Mutating a nanobody against a Scytonema protein

The target was a transglutaminase-like domain-containing protein from Scytonema.

Target sequence: MKKKNLPANSPCEVLQTILAPYAAMKHLDCQDLARVIITVLAEIDIPYEVFVGRVSYQKWQSPKHIWIDIHGEMRIDFRLKHCTRLQADMISSKTMPYGVFNPYDFPEYVYRGDAIYMTVPPKPILEEILDPMRREPVDCSFY

Starting nanobody, numbered sequentially along the chain: EVQLVESGGGLVQAGGSLRLSCVASGIDVRLNLVAWYRQPPGNERDWVATIFYRAIFYADSVKGRFTVSRDNAKNTLYLQMNSLEPEDTATYYCWDYKNKIWGQGTLVTVSS

Modelled complex:
Amino acid sequence: MKKKNLPANSPCEVLQTILAPYAAMKHLDCQDLARVIITVLAEIDIPYEVFVGRVSYQKWQSPKHIWIDIHGEMRIDFRLKHCTRLQADMISSKTMPYGVFNPYDFPEYVYRGDAIYMTVPPKPILEEILDPMRREPVDCSFY
Amino acid sequence: EVQLVESGGGLVQAGGSLRLSCVASGIDVRLNLVAWYRQPPGNERDWVATIFYRAIFYADSVKGRFTVSRDNAKNTLYLQMNSLEPEDTATYYCWDYKNKIWGQGTLVTVSS
């Protein structure tokens, strides 16, 4: 008997598979990655909200950070770890939110921010954003 | 109150076509991850296809032969099955990931 076929992919897993190639592009800072992500979400017709704010874990607080929410059940954040690399002793990578996840699965990480309007870039601008020769290496610190 | 109802199954000769329907109530098929599965006689359920917003994914065994579509006004998913083979014989189910709900299934029998 073959092993049981369980439903394989959650919405978070499906969306993370779609977005992972862009998240792997090291030259994209948090804002440019968000612009690429919302382009993909718009193309597949997923409503979203873009947020700017800060993430808190115990006594640690991130610098200004950007993330994307979908219907309160999915959060997109591939860059939180980049904000903590100088403070590794307070953060367990096993418990840190990464990728596309349900915020309820990470209750110790408090995201506080405001929704912002972010324009989906026109195709020529998107091509410039994706070109690794036009950008410096990514750093999620911004002011 | 969440319910999925499959229909359109039947007996068809190899090489033929059939269109299955999955009518949903209590959920919006546009906004949820919904999948088609099939259970061949005496076997486990196998994944067939998934629709997630406008992204659609197929199992390798059905690519090019099966097509998923959606009618938002009727809150209905379709599975168009072409070039049917006897190995496609199964009870076909739709599945809603959010609520973990299966439909009751619709039987497809493909004869030689």

Every structure and every effect on binding described here was computed rather than measured.

Trial 1 changed the binder's phenylalanine 52 to methionine, tyrosine 53 to arginine and arginine 54 to threonine. On the target, Phe52 had touched Pro11, Val14, Ile46 and Met74, Tyr53 had touched Ile46 and Pro47, and Arg54 had touched Ile44 and Asp45. The takeaway was that predicted binding deteriorated. No reliable pose emerged, perhaps because two aromatic rings had left a hydrophobic surface.

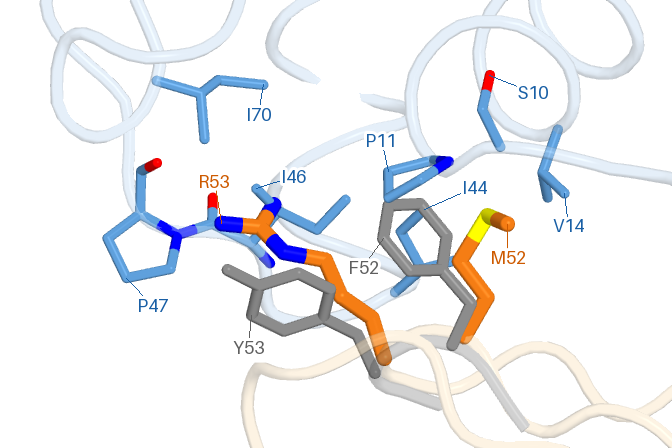
The Met52 and Arg53 mutations on the earlier pose, with old side chains gray, new ones orange and target residues, including Val14 and Ile46, blue. Here and below, any dashes link polar atoms that lie close in one sampled model; only those that persist from model to model count as bonds in the text.

Trial 2 changed phenylalanine 52 to leucine and lysine 98 to histidine, replacing the salt-bridge partner of target Glu73. The thing to know is that this weakened the modelled interaction. The variant's placement was uncertain, and either the smaller hydrophobic group or the lost charge could have been responsible.

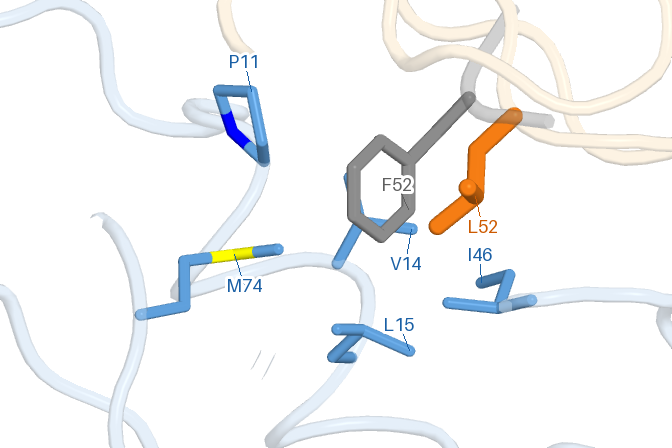
The Leu52 mutation beside target Pro11, Val14 and Met74.

Trial 3 changed phenylalanine 52 to tryptophan and arginine 54 to lysine, where the binder's backbone had hydrogen-bonded to that of target Ile44. Put simply, the binder was predicted to stick more tightly, and it became the incumbent, the design carried forward. Trp52 kept the old ring's contacts and added target Leu15, while Lys54 reproduced arginine's. The larger ring probably covered the hydrophobic patch more fully, although neither mutation was tested alone.

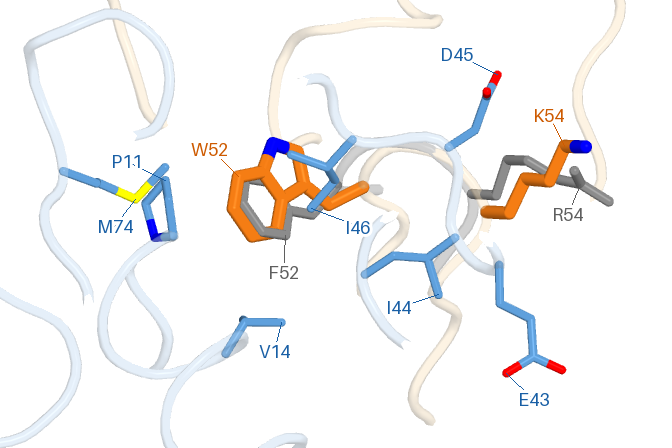
The Trp52 and Lys54 mutations beside target Val14, Ile44 and Ile46.

Trial 4 changed tryptophan 52 to arginine on that patch, and lysine 54 to histidine beside target Ile44 and Asp45. All told, the variant was predicted to bind far more weakly. It had no dependable pose, plausibly because burying a charge among hydrophobic side chains is costly.

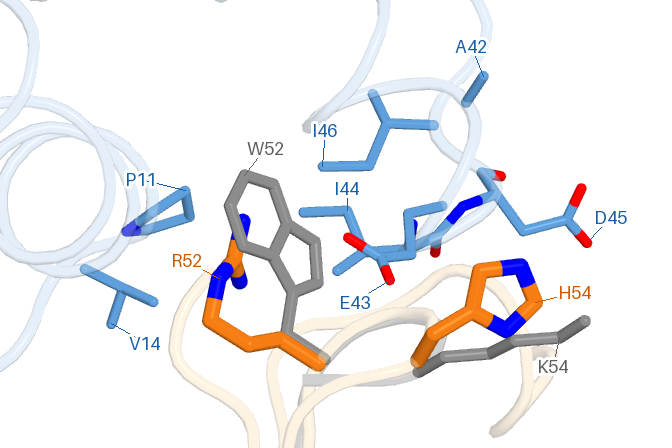
The Arg52 and His54 mutations on the earlier pose, near target Val14 and Ile44.

Trial 5 changed leucine 33 to tryptophan, threonine 50 to glutamine and lysine 54 to valine. Leu33 had rested against target Ser10 and Pro11, while Thr50 had no lasting contact. Here the takeaway was a sharp deterioration in predicted binding. The new contacts were unresolved, so crowding by tryptophan remained only a possibility.

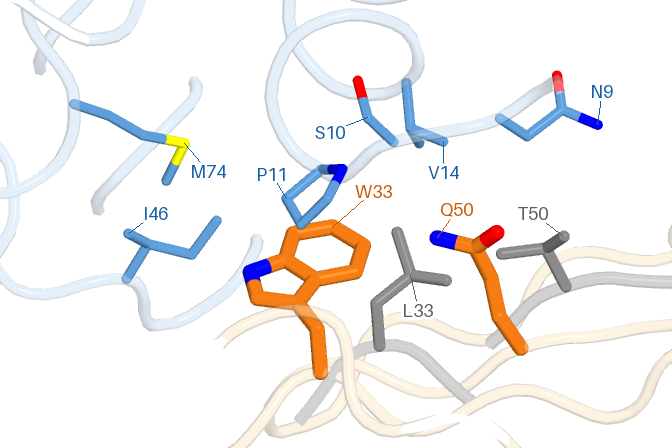
The Trp33 and Gln50 mutations beside target Ser10, Pro11 and Val14.

Trial 6 changed lysine 54 to leucine and tryptophan 95 to methionine, replacing a ring that lay against target Pro7. The main point is that the pair greatly weakened the computed interaction. No clear pose remained. Aromatic rings often pack well on proline, so losing Trp95 may have contributed.

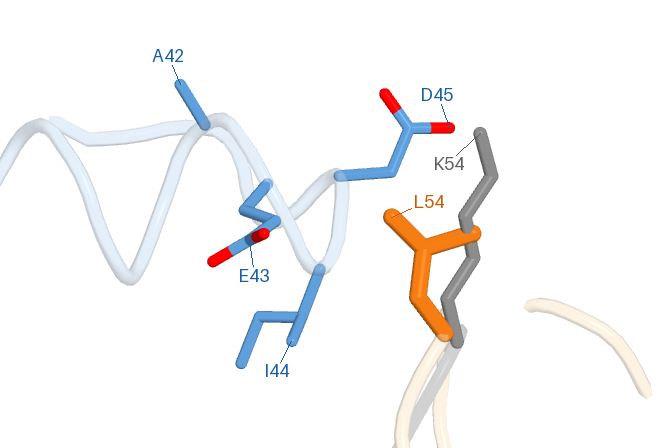
The Leu54 mutation on the earlier pose, near target Ile44 and Asp45.

Trial 7 changed tyrosine 53 to glycine, lysine 54 to arginine and tyrosine 97 to aspartate. Tyr53 had covered target Ile46 and Pro47 and hydrogen-bonded to His71, while Tyr97 had touched target Ser10 and Pro11. In short, the binder was expected to stick far less tightly. It could not be placed reliably. Since arginine had earlier made the same contacts as lysine, the missing tyrosines were the likelier cause.

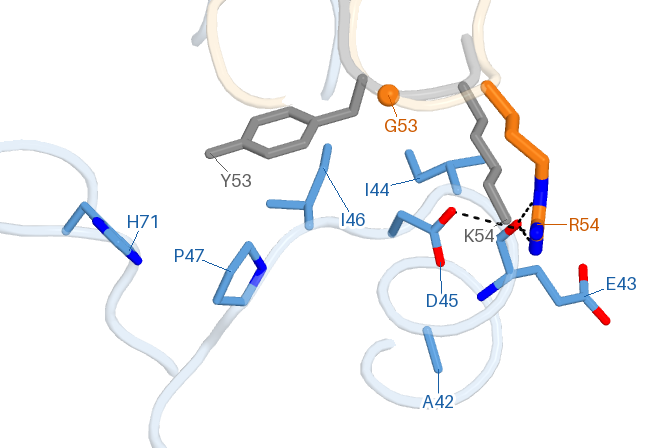
The Arg54 and Gly53 mutations beside target Ile44, Pro47 and His71.

Trial 8 changed tryptophan 52 to glutamate, lysine 54 to arginine and tyrosine 97 to methionine. Both outgoing rings had touched target Pro11. Overall, the variant was modelled as binding much more weakly. Its pose was unsettled, but glutamate, like arginine before it, probably suited the hydrophobic surroundings of position 52 poorly.

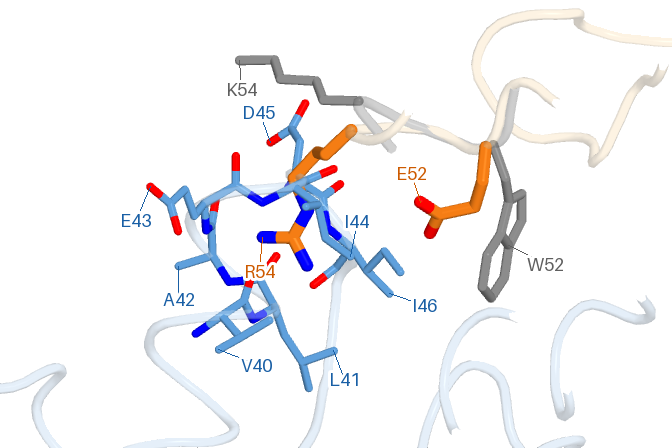
The Glu52 and Arg54 mutations on the earlier pose, near target Ile44 and Ile46.

Trial 9 changed tyrosine 53 to lysine, lysine 54 to valine and tyrosine 97 to methionine. Each tyrosine had leaned on a target proline, Pro47 and Pro11 respectively. The upshot was a steep fall in predicted binding. No trustworthy pose emerged, and flexible chains may have been poor substitutes for flat rings.

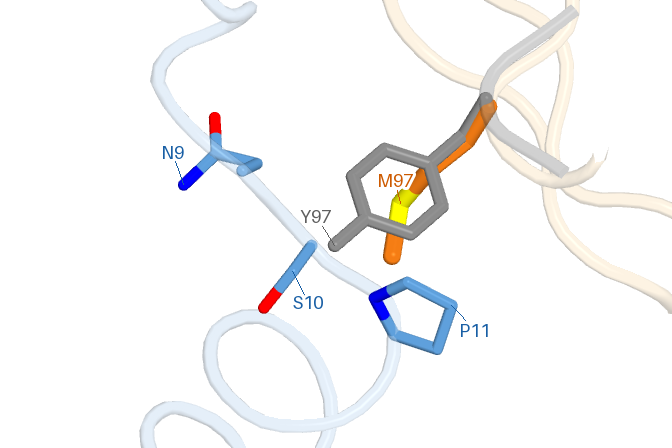
The Met97 mutation on the earlier pose, near target Ser10 and Pro11.

Trial 10 changed leucine 33 to glutamine, lysine 54 to leucine and lysine 100 to tyrosine. Leu33 had touched target Pro11 and Lys54 target Asp45, while Lys100 had no regular partner. What mattered was that the modelled interaction weakened greatly. The geometry was uncertain, but added polarity beside proline or lost positive charge beside aspartate could have hurt.

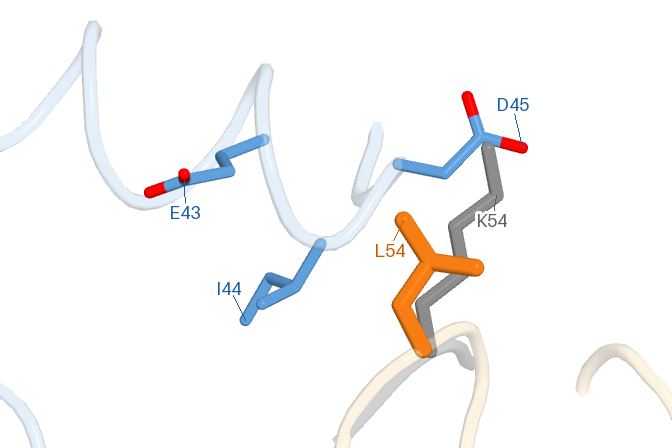
The Leu54 mutation on the earlier pose, near target Glu43, Ile44 and Asp45.

Trial 11 changed tyrosine 53 to tryptophan and tryptophan 95 to histidine, replacing partners of target His71 and Pro7 respectively. Simply put, the binder was predicted to hold on far less tightly. No convincing pose was found. Tryptophan is bulkier than tyrosine and lacks its hydroxyl, so an aromatic ring alone may not have sufficed, though His95 could equally have been responsible.

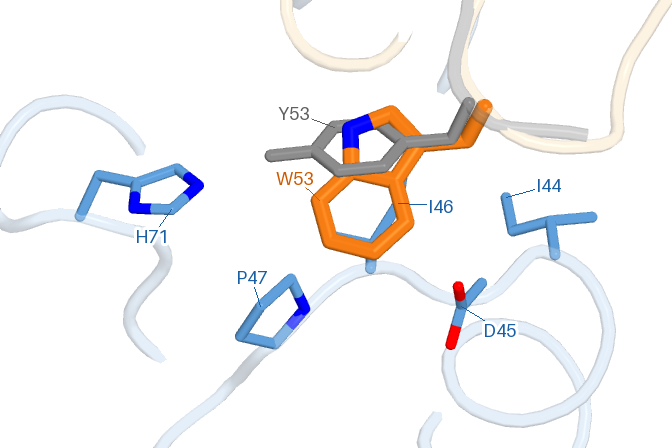
The Trp53 mutation on the earlier pose, near target Pro47 and His71.

Trial 12 changed threonine 50 to tryptophan and tyrosine 97 to proline. Only the tyrosine had made steady contact, with target Ser10 and Pro11. Altogether, the variant was expected to bind far more weakly. Its contacts could not be assigned. Proline may have distorted the binder's CDR3 loop, or tryptophan may have lacked room.

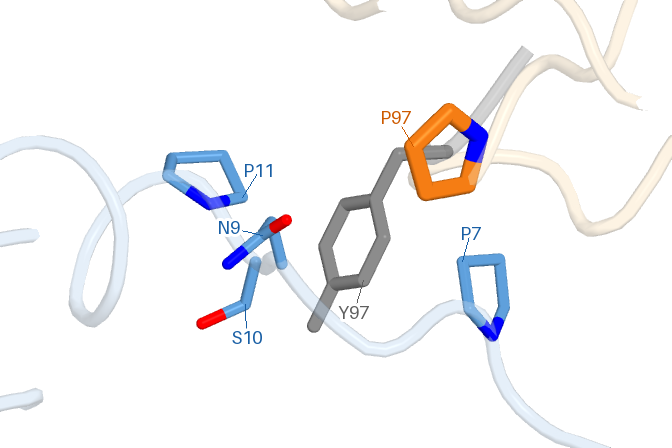
The Pro97 mutation on the earlier pose, near target Asn9, Ser10 and Pro11.

Trial 13 changed aspartate 28 to asparagine, leucine 31 to isoleucine and phenylalanine 57 to valine. Only Phe57 had consistently touched the target, at Val14 and Ile18. The takeaway was that predicted binding improved greatly, and this variant became the incumbent. Val57 kept those contacts and added target Ala8 and Thr17. Elsewhere, binder Trp47 reached target Ala8, and binder Thr50 hydrogen-bonded to that alanine's backbone and met target Val14. The smaller valine may have let the surfaces settle closer, although Asn28 and Ile31, still without steady contacts, could have helped indirectly.

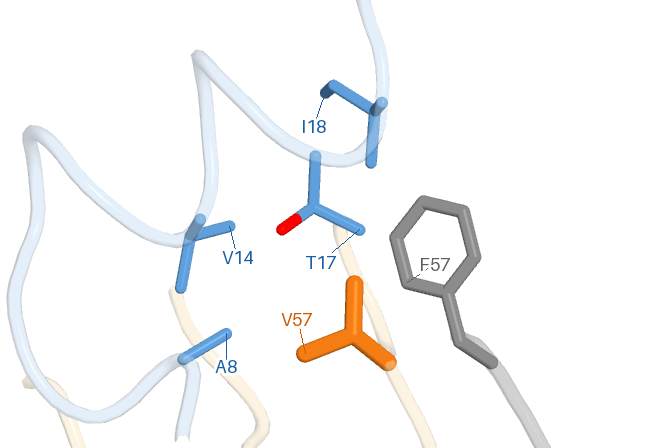
The Val57 mutation beside target Ala8, Val14, Thr17 and Ile18.

Trial 14 changed leucine 33 to phenylalanine, tyrosine 53 to valine and valine 57 to threonine. On the target, Leu33 had spanned Asn9 to Pro11, Tyr53 had held His71, and Val57 had met the helix bearing Ile18. The thing to know is that the computed interaction became much weaker. With no secure pose, added bulk at 33, the lost ring at 53 and polarity at 57 all remained plausible causes.

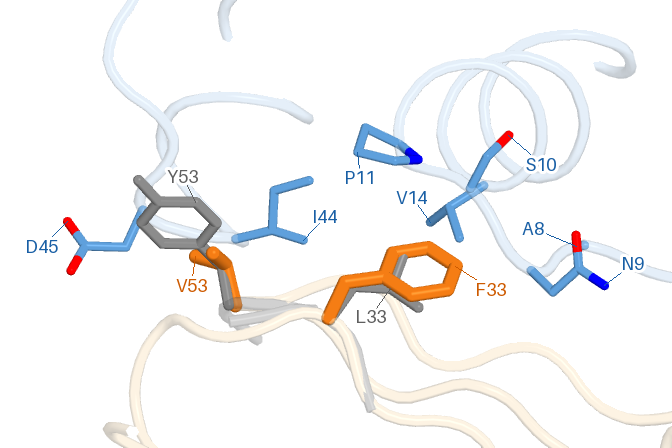
The Val53 and Phe33 mutations on the earlier pose, near target Pro11 and Ile44.

Trial 15 changed tyrosine 53 to arginine and tyrosine 97 to aspartate, replacing the rings against target Pro47 and Pro11. Put simply, the binder was predicted to stick much less tightly. Arg53 kept only target Ile46, losing Pro47 and His71, and Asp97 merely grazed target Asn9 to Pro11. Binder Thr50 also lost target Val14, and Val57 lost target Ala8, suggesting that one or both tyrosines had helped seat the wider interface.

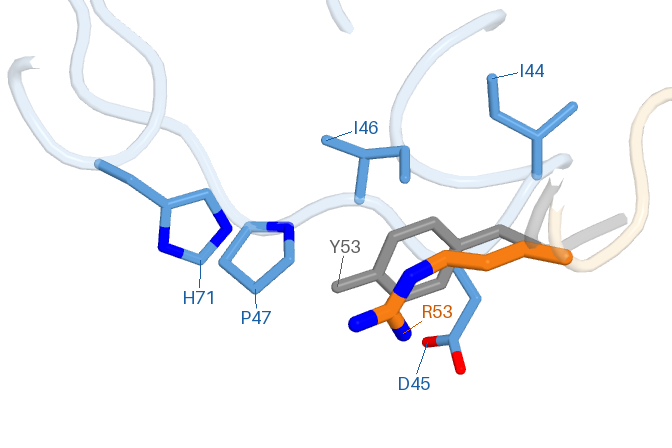
The Arg53 mutation beside target Ile46, Pro47 and His71.

Trial 16 changed isoleucine 56 to leucine, valine 57 to leucine and lysine 98 to glutamate. Val57 had touched target Ala8, Val14, Thr17 and Ile18, while neither Ile56 nor, by now, Lys98 had a steady partner. All told, the variant was predicted to bind about the same, and the incumbent stayed. Leu57 kept valine's contacts, and binder Thr50 shifted its packing from target Val14 to Ala8. Leu56 and Glu98 made no lasting contact, probably explaining why even a charge reversal was tolerated.

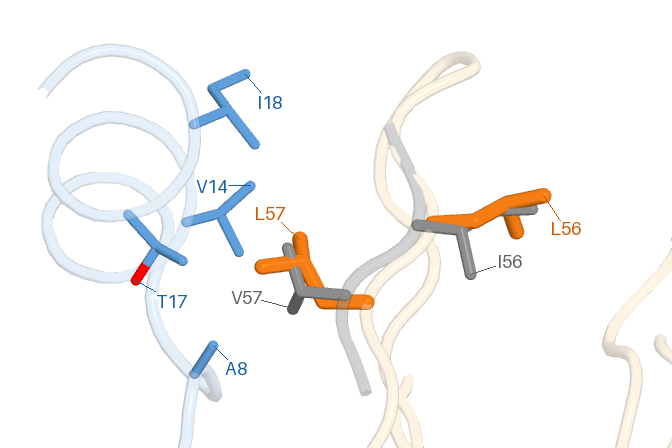
The Leu57 and Leu56 mutations with target Ala8, Val14, Thr17 and Ile18.

Trial 17 changed leucine 33 to phenylalanine, threonine 50 to isoleucine and tyrosine 53 to leucine. Leu33 had lain along target Asn9 to Pro11, while Thr50 and Tyr53 had hydrogen-bonded to target Ala8 and His71 respectively. The upshot was that predicted binding deteriorated badly. The pose was undetermined, but removing both hydroxyls plausibly cost those bonds.

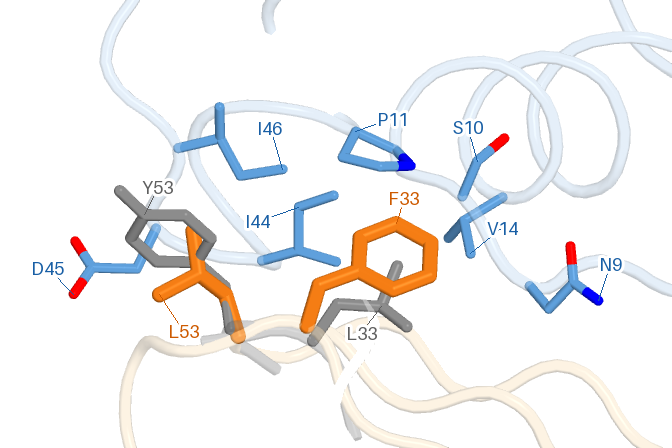
The Phe33 and Leu53 mutations on the earlier pose, near target Pro11 and Ile46.

Trial 18 changed tyrosine 53 to glycine and lysine 54 to glycine. Together these residues had covered target Ile44 to Pro47 and His71. The main point is that the modelled interaction weakened greatly. Gly54 kept the backbone hydrogen bond to target Ile44, which Gly53 only brushed, and binder Val57 lost target Ala8. That bond apparently could not compensate for lost side-chain packing and a probably floppier loop.

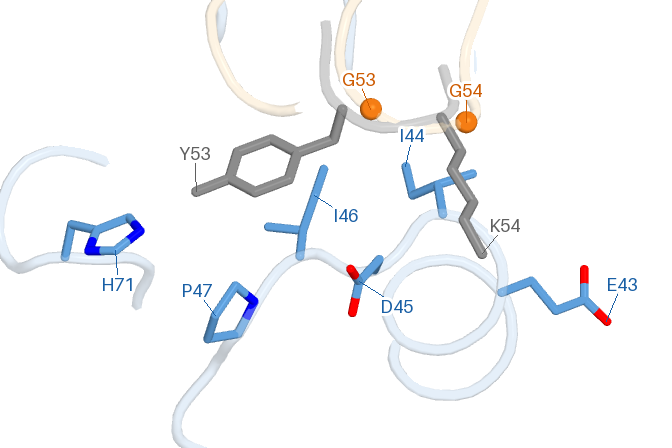
The Gly53 and Gly54 mutations beside target Ile44, Asp45 and Pro47.

The best design came from trial 13 and was predicted to bind far better than the start. It carried Trp52 and Lys54 from trial 3, plus Asn28, Ile31 and Val57.

Final sequence: EVQLVESGGGLVQAGGSLRLSCVASGINVRINLVAWYRQPPGNERDWVATIWYKAIVYADSVKGRFTVSRDNAKNTLYLQMNSLEPEDTATYYCWDYKNKIWGQGTLVTVSS

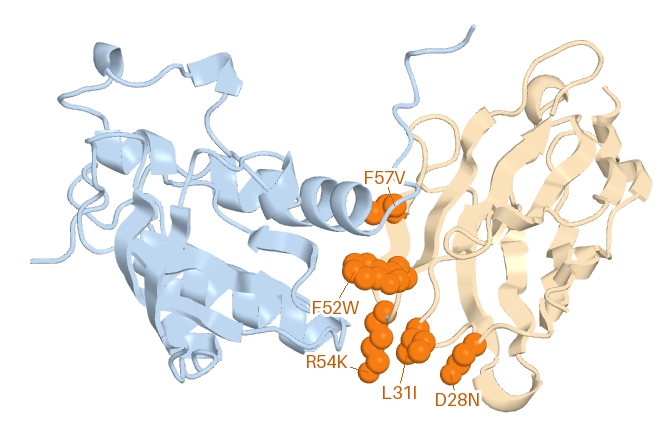
The final complex, with the target pale blue, the binder pale orange and the mutated side chains as orange spheres.

The predictions favored an interface centred on the binder's CDR2 loop, although mutations always came in groups, so each preference is an inference. Position 52 suited tryptophan, a large aromatic against target Pro11, Val14, Leu15, Ile46 and Met74. Position 53 suited tyrosine, which both covered target Ile46 and Pro47 and hydrogen-bonded to His71. Position 54 suited lysine or perhaps arginine beside target Asp45, with its backbone bonded to Ile44, and position 57 suited a modest aliphatic residue, valine or leucine.

Around that core, the predictions favored keeping binder Leu33, Thr50, Trp95 and Tyr97 along the target stretch from Ala8 to Pro11. They disfavored designs that put a charge at 52, replaced Tyr53 or Tyr97, enlarged 33 or 50, or stripped 53 and 54 down to glycine.